The target is an aminoglycoside phosphotransferase from Micromonosporaceae.

Target sequence: MGDLAWRHFPEAREQIADLVCTELQRAIDADRTPQPVDQFEYAVHAVGPLVRELGLVDLDRDLVRRFGLFCRDLLGYTGPDAYDVSYVLGMYVLDGLDGAPVVRAIRQVDPGLIDLVRARYPGMWVEE

Starting nanobody, numbered sequentially along the chain: EVQLVESGGGLVQAGGSLRLSCVASGIFSGLLAMAWYRQPPGNERDWVATISLSSTKFADSVKGRFTVSRDNAKNTLYLQMNSLEPEDTATYYCWDFLRDIWGQGTLVTVSS

Computed backbone of the complex, before any changes:
């Protein structure tokens, strides 16, 4: 999740760097091996906050397009942690958008993403 | 897909120097945070050095002898090793924290 968020959301790079550098500092201070940042941390602190602002003031068509690419790349991932990545995306990013103006913005710009989310997460984004 | 490839290892006399390189190939999204680790023969991987945006940190055993730098235009991380000791004998690995990927390693042997 972190690498894809870094690629698609330059706006989130400062927050992503903060997550990574915080873990590195904690591990150094504790004289232990650093751990990879948890997928949940990227979702909650970098991606979710950015995407929740999409439809509040102005329609940002470019951000919606990049979010659509981000979701498709995550859901197309078939590596060992594909289930965990899909779960984190749904639970900590997509579910938080349900019933928000953001879903209306996504429907206007990328209606195919609505269909993808509904297919992969039954019961999600059923309201318009 | 990103791959990490280490190079520059070899046999060196105690007191000598080597420079290791770690080249990131594949998709260019930039280097954020990288580390050098080493695995001495028959031992676990030990942290050597970390480089992030503008910060570097070193294990106490290598402070003052090793330096880390990077060339973002080439997506390359460097480890300059000076005043090498036999205890520095290990396979050296680079690790990309953002992507959670490791290189294949390069062997450094320091003879007395």
């Amino acid at each position: 999740m972190g690498d894809l968020a870094w690629r698609h959301f330059p706006e989130a790079r400062e927050q992503i760097a903060d997550l990574v550098c915080t873990e590195l500092q904690r591990a150094i201070d504790a004289d232990r091996t650093p751990q990879p940042v948890d997928q949940f941390e990227y979702a909650v602190h970098a991606v979710g906050p950015l995407v929740r602002e999409l439809g509040l003031v102005d329609l940002d068509r470019d951000l919606v397009r990049r979010f659509g690419l981000f979701c498709r790349d995550l859901l197309g991932y078939t590596g060992p942690d594909a289930y965990d990545v899909s779960y984190v995306l749904g639970m900590y990013v997509l579910d938080g958008l349900d019933g928000a103006p953001v879903v209306r913005a996504i429907r206007q710009v990328d209606p195919g993403l609505i269909d993808l989310v509904r297919a992969r997460y039954p019961g999600m984004w059923v309201e318009e | 897909e990103v791959q990490l490839v280490e190079s520059g290892g070899g046999l060196v006399q105690a007191g000598g120097s080597l420079r290791l390189s770690c080249v990131a190939s594949g998709i260019f999204s930039g280097l954020l945070a990288m580390a050098w680790y080493r695995q001495p023969p028959g031992n676990e991987r030990d942290w050597v050095a970390t480089i992030s945006l503008s910060s570097t940190k070193f294990a106490d055993s290598v402070k003052g002898r090793f330096t880390v730098s990077r060339d973002n235009a080439k997506n390359t991380l460097y480890l300059q090793m000076n005043s090498l000791e036999p205890e520095d004998t290990a396979t050296y690995y680079c690790w990309d924290f953002l992507r959670d990927i490791w290189g294949q390693g390069t062997l450094v042997t320091v003879s007395s």

All structures and changes in binding here come from a computer's assessment of predicted interfaces, and none is measured.

The first design substitutes S52R in the binder's CDR2. Judged against the parent, here the starting nanobody, its predicted hold on the target is looser. S52 only grazes the target's helical C21, and the variant cannot be placed with confidence. A long, charged arginine may be hard to accommodate there.

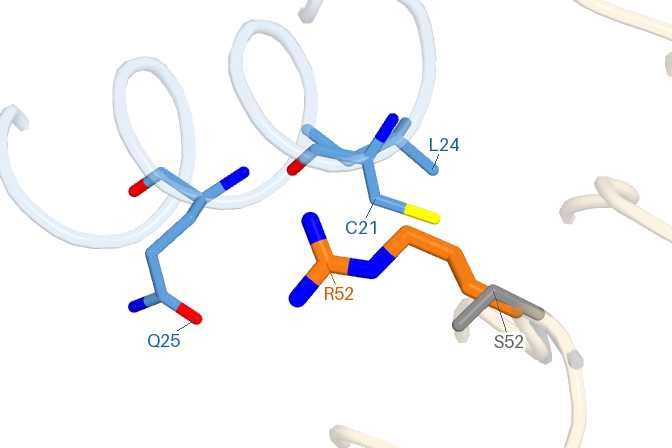
S52R overlaid on the parent's pose near target C21, L24 and Q25, with the old side chain gray, the new one orange and target residues blue. In every panel, a dashed line is a polar contact in that particular model; only those that persist from model to model count as bonds in the text.

Next door, L53F may well bind less tightly than the parent, by the prediction. The leucine just brushes target A17, and with phenylalanine the pose becomes uncertain. Both are hydrophobic, so size or shape is the likelier difficulty.

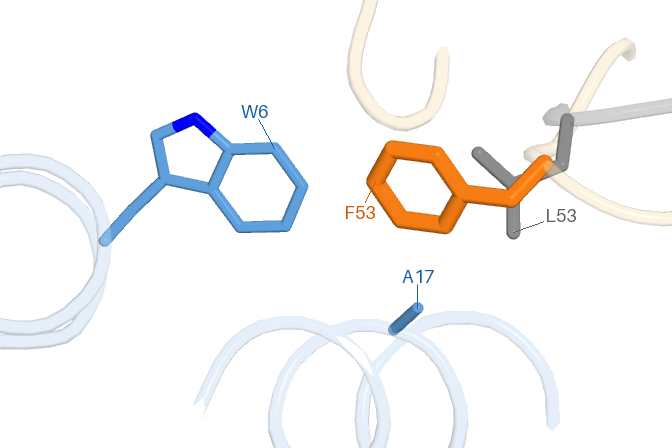
L53F with target W6 and A17.

Pairing L32E in CDR1 with L98F in CDR3 brings a predicted loss of affinity. Binder L32 packs against target W6, A17 and V20, and binder L98 against target G2, D3, W6 and Y42. No reliable pose emerges. A charge on a nonpolar patch and a bulkier ring could each be responsible.

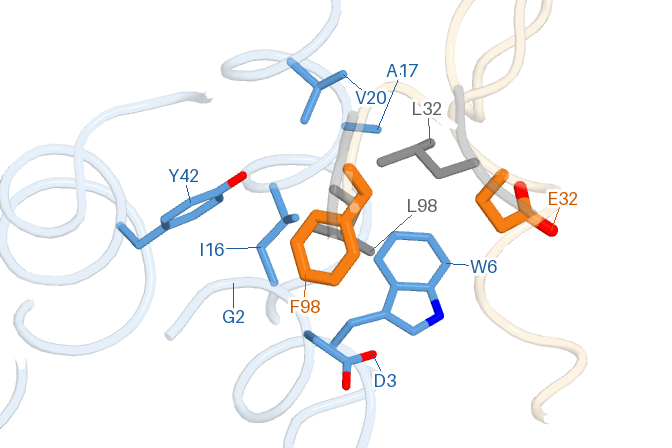
L32E and L98F around target D3, W6, A17, V20 and Y42.

With S29E and L32Y, both in CDR1, the modelled hold is looser than the parent's. Binder S29 hydrogen-bonds to target D3 and makes a backbone hydrogen bond with W6. Glutamate might repel D3, while tyrosine might crowd the leucine's site, but an unsettled pose leaves both explanations open.

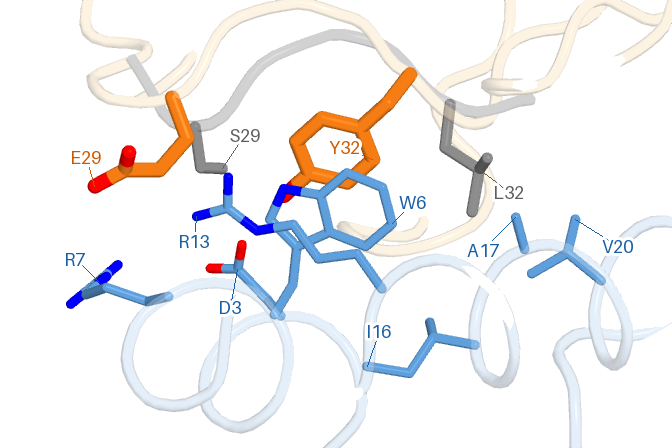
S29E and L32Y near target D3, W6, A17 and V20.

Taken alone, T50D in CDR2 is expected to bind less tightly than the parent. The threonine rests on target L24, and the aspartate variant has no dependable placement. Plausibly, a carboxylate gives up water beside that leucine and receives no polar partner in return.

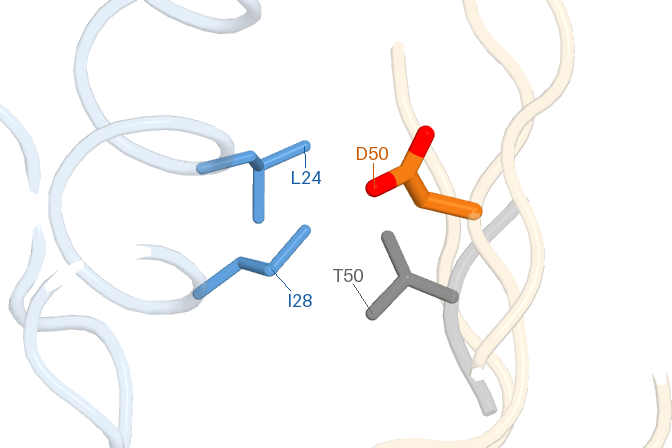
T50D with target L24 and I28.

For R99L in CDR3, the prediction flags a loss of affinity. The arginine packs against target D3 and forms a salt bridge with it. Leucine cannot pair with that charge and also brings a branched, greasy shape. With no clear pose, we cannot tell which matters.

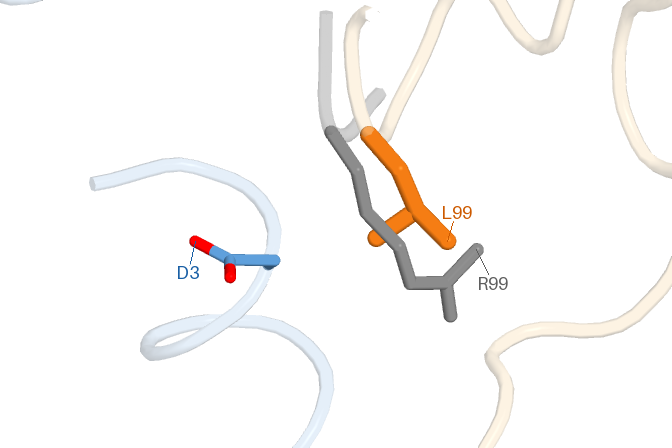
R99L beside target D3.

Combining A33P in CDR1 with L98R in CDR3 loosens the computed hold. Binder A33 lightly touches target V20 and L24, and the variant's position is unresolved. Proline could distort the backbone, or arginine could sit poorly where leucine meets target W6 and Y42.

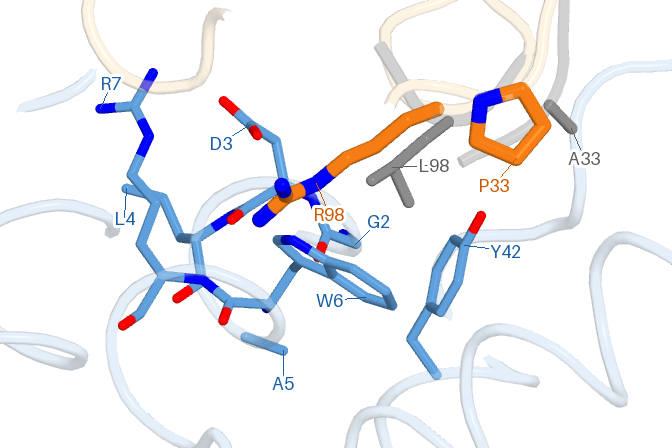
A33P and L98R overlaid on the parent's pose, with target G2, D3, W6 and Y42.

The S52F design is predicted to bind less tightly than the parent. The serine's faint contact with target C21 again gives way to an uncertain pose. Since arginine and phenylalanine differ in chemistry but share bulk, we can infer that room is limited here.

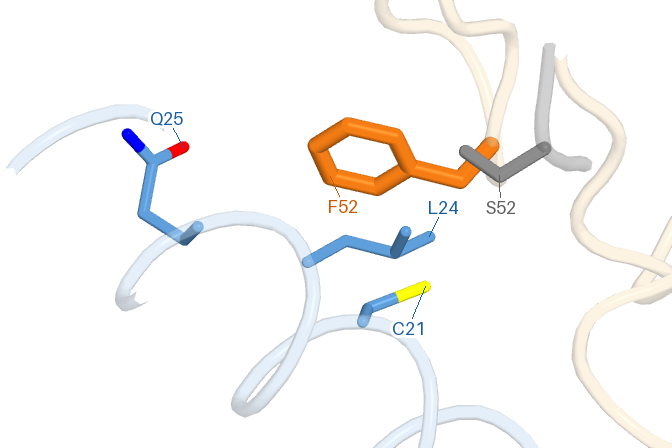
S52F near target C21, L24 and Q25.

Two conservative CDR3 substitutions, L98V and D100E, together give a computed drop in affinity. Valine shortens the side chain that meets target W6 and Y42, and glutamate lengthens the acid lying against target P36. The model offers no firm placement, so neither can be singled out. The starting nanobody is still the parent.

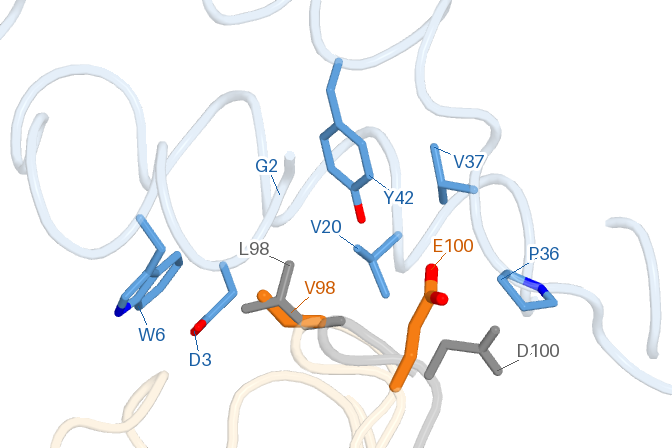
L98V and D100E with target W6, P36, V37 and Y42.

Judged against that parent, D100R has a firmer predicted hold. Arginine keeps the packing on target P36 and adds a hydrogen bond to the V37 backbone and a salt bridge with D81, all in target loops. Its reach and positive charge probably explain the gain.

Elsewhere, binder L53 settles onto target C21, while binder S29 loses its backbone bond to target W6, and binder W47 and W95 leave target I28 and P34, respectively. D100R is carried forward as the parent.

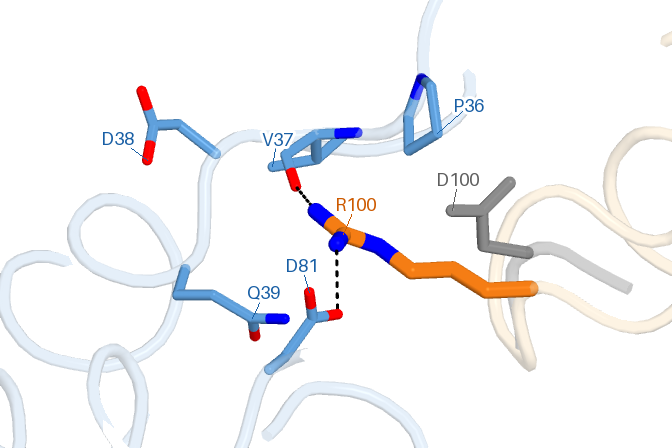
D100R with target P36, V37 and D81.

Together, F97Y and R100G in CDR3 are modelled to bind less tightly than the new parent. Binder F97 packs on target L24, P34 and Q35, and tyrosine keeps L24 and P34. Glycine makes no steady contact, and binder L98 also loses target Y42. Removing the arginine's interactions is a likely cost, though it is not tested alone.

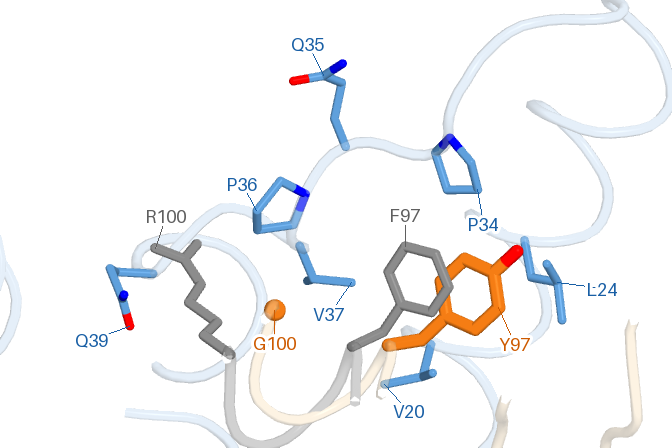
F97Y and R100G with target L24, P34, Q35, P36 and V37.

Pairing F97Y with R99A yields a predicted gain in affinity. Now the tyrosine covers target L24, P34 and Q35 and extends to P36. Alanine still packs against target D3 without a salt bridge, so that bridge is dispensable in this setting. The earlier R99L result may therefore reflect leucine's shape or the different parent. Neither substitution earns separate credit, and both pass into the parent.

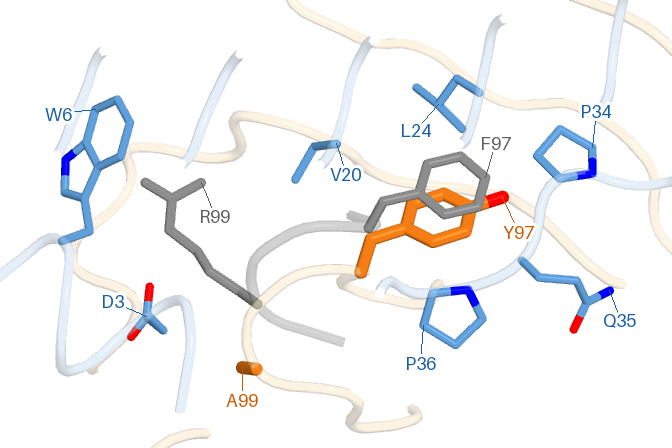
F97Y and R99A with target D3, L24, P34, Q35 and P36.

With I27S in CDR1, the computed hold is neither firmer nor looser than the parent's. Isoleucine only skims target D3, and serine has no lasting contact, suggesting that this position contributes little. The parent keeps I27.

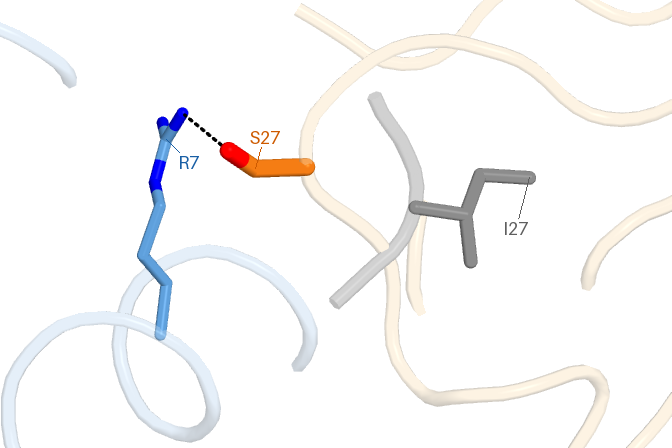
I27S near target R7, with the parent overlaid on the variant's pose.

On its own, S29F is expected to bind far less tightly than the parent. Here the serine hydrogen-bonds to target D3, including through the backbone, and packs on W6. Phenylalanine leaves no trustworthy pose. It lacks the hydroxyl and is much larger, so this spot probably suits a small polar residue, which also fits the design containing S29E.

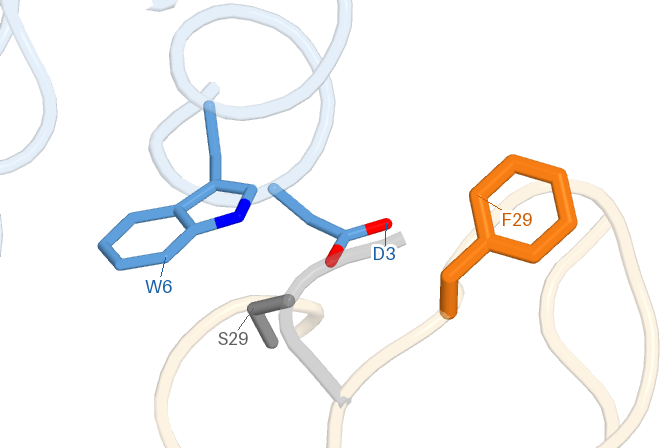
S29F overlaid on the parent's pose beside target D3 and W6.

For G30D in CDR1 with K57F in CDR2, the model flags an affinity gain. Neither residue at binder position 30 steadily contacts the target. Phenylalanine keeps the lysine's packing on target I28 and adds Q25 on the same helix. Binder framework residue W47 regains target I28, while binder T50 loses a contact with target P34. The ring's broad nonpolar face is a plausible cause, though G30D could act through loop shape. Both are carried forward.

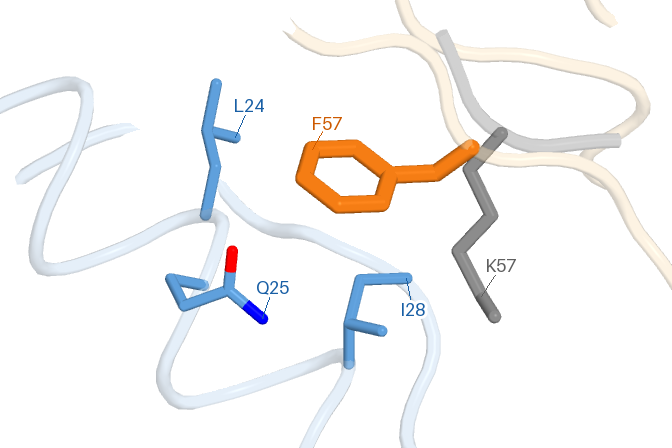
K57F with target L24, Q25 and I28.

Making Y97L and A99K in CDR3 leaves the predicted hold far looser than the parent's. The tyrosine spans target L24 and P34 through P36, and the alanine touches target D3. The variant cannot be positioned reliably. Leucine may cover too little of that surface, or lysine may fit poorly despite the nearby acid. Both are discarded.

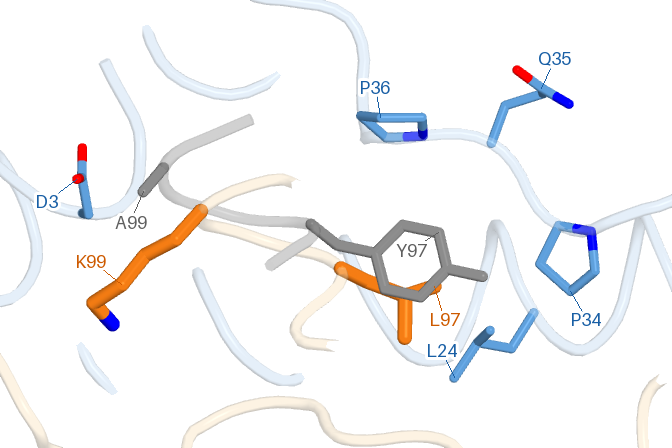
Y97L and A99K with target D3, L24, P34, Q35 and P36.

The best design overall carries G30D, K57F, F97Y, R99A and D100R. Its predicted binding is far better than the starting nanobody's, with moderate confidence in the modelled interface.

Final sequence: EVQLVESGGGLVQAGGSLRLSCVASGIFSDLLAMAWYRQPPGNERDWVATISLSSTFFADSVKGRFTVSRDNAKNTLYLQMNSLEPEDTATYYCWDYLARIWGQGTLVTVSS

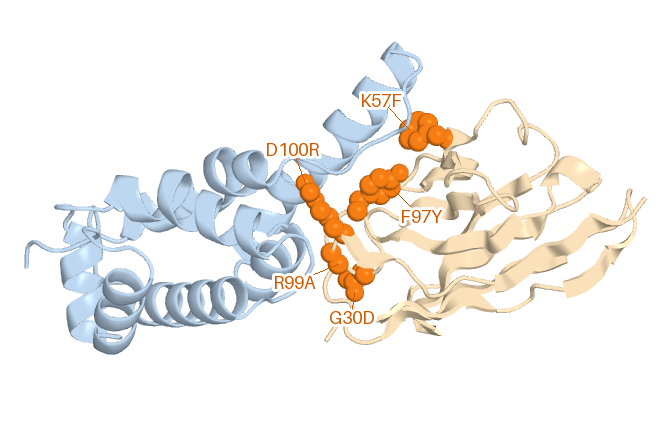
The final complex, with the target pale blue, the binder pale orange and the substituted side chains as orange spheres.

For this target, the predictions favor nonpolar packing along its helices and adjoining loop. Binder L32 and L98 meet target W6, and every design replacing either fares worse, though always with a second substitution. Binder T50 and L53 cover target L24 and C21. The favored design has aromatic rings at binder position 57, against target Q25 and I28, and at 97, across target L24 and P34 through P36, with binder W47 packing on target I28, T33 and P34.

The clearest single preference is arginine at binder position 100, reaching the target's V37 backbone and D81. Near the target's N-terminal helix, the predictions favor a small serine at binder position 29, beside the F28 that meets target W6 and R7, and accept alanine at 99. They disfavor bulk at binder positions 29, 52 and 53, aspartate at 50, leucine at 99 in the starting background, and pairs of substitutions that remove the ring at 97 or the arginine at 100.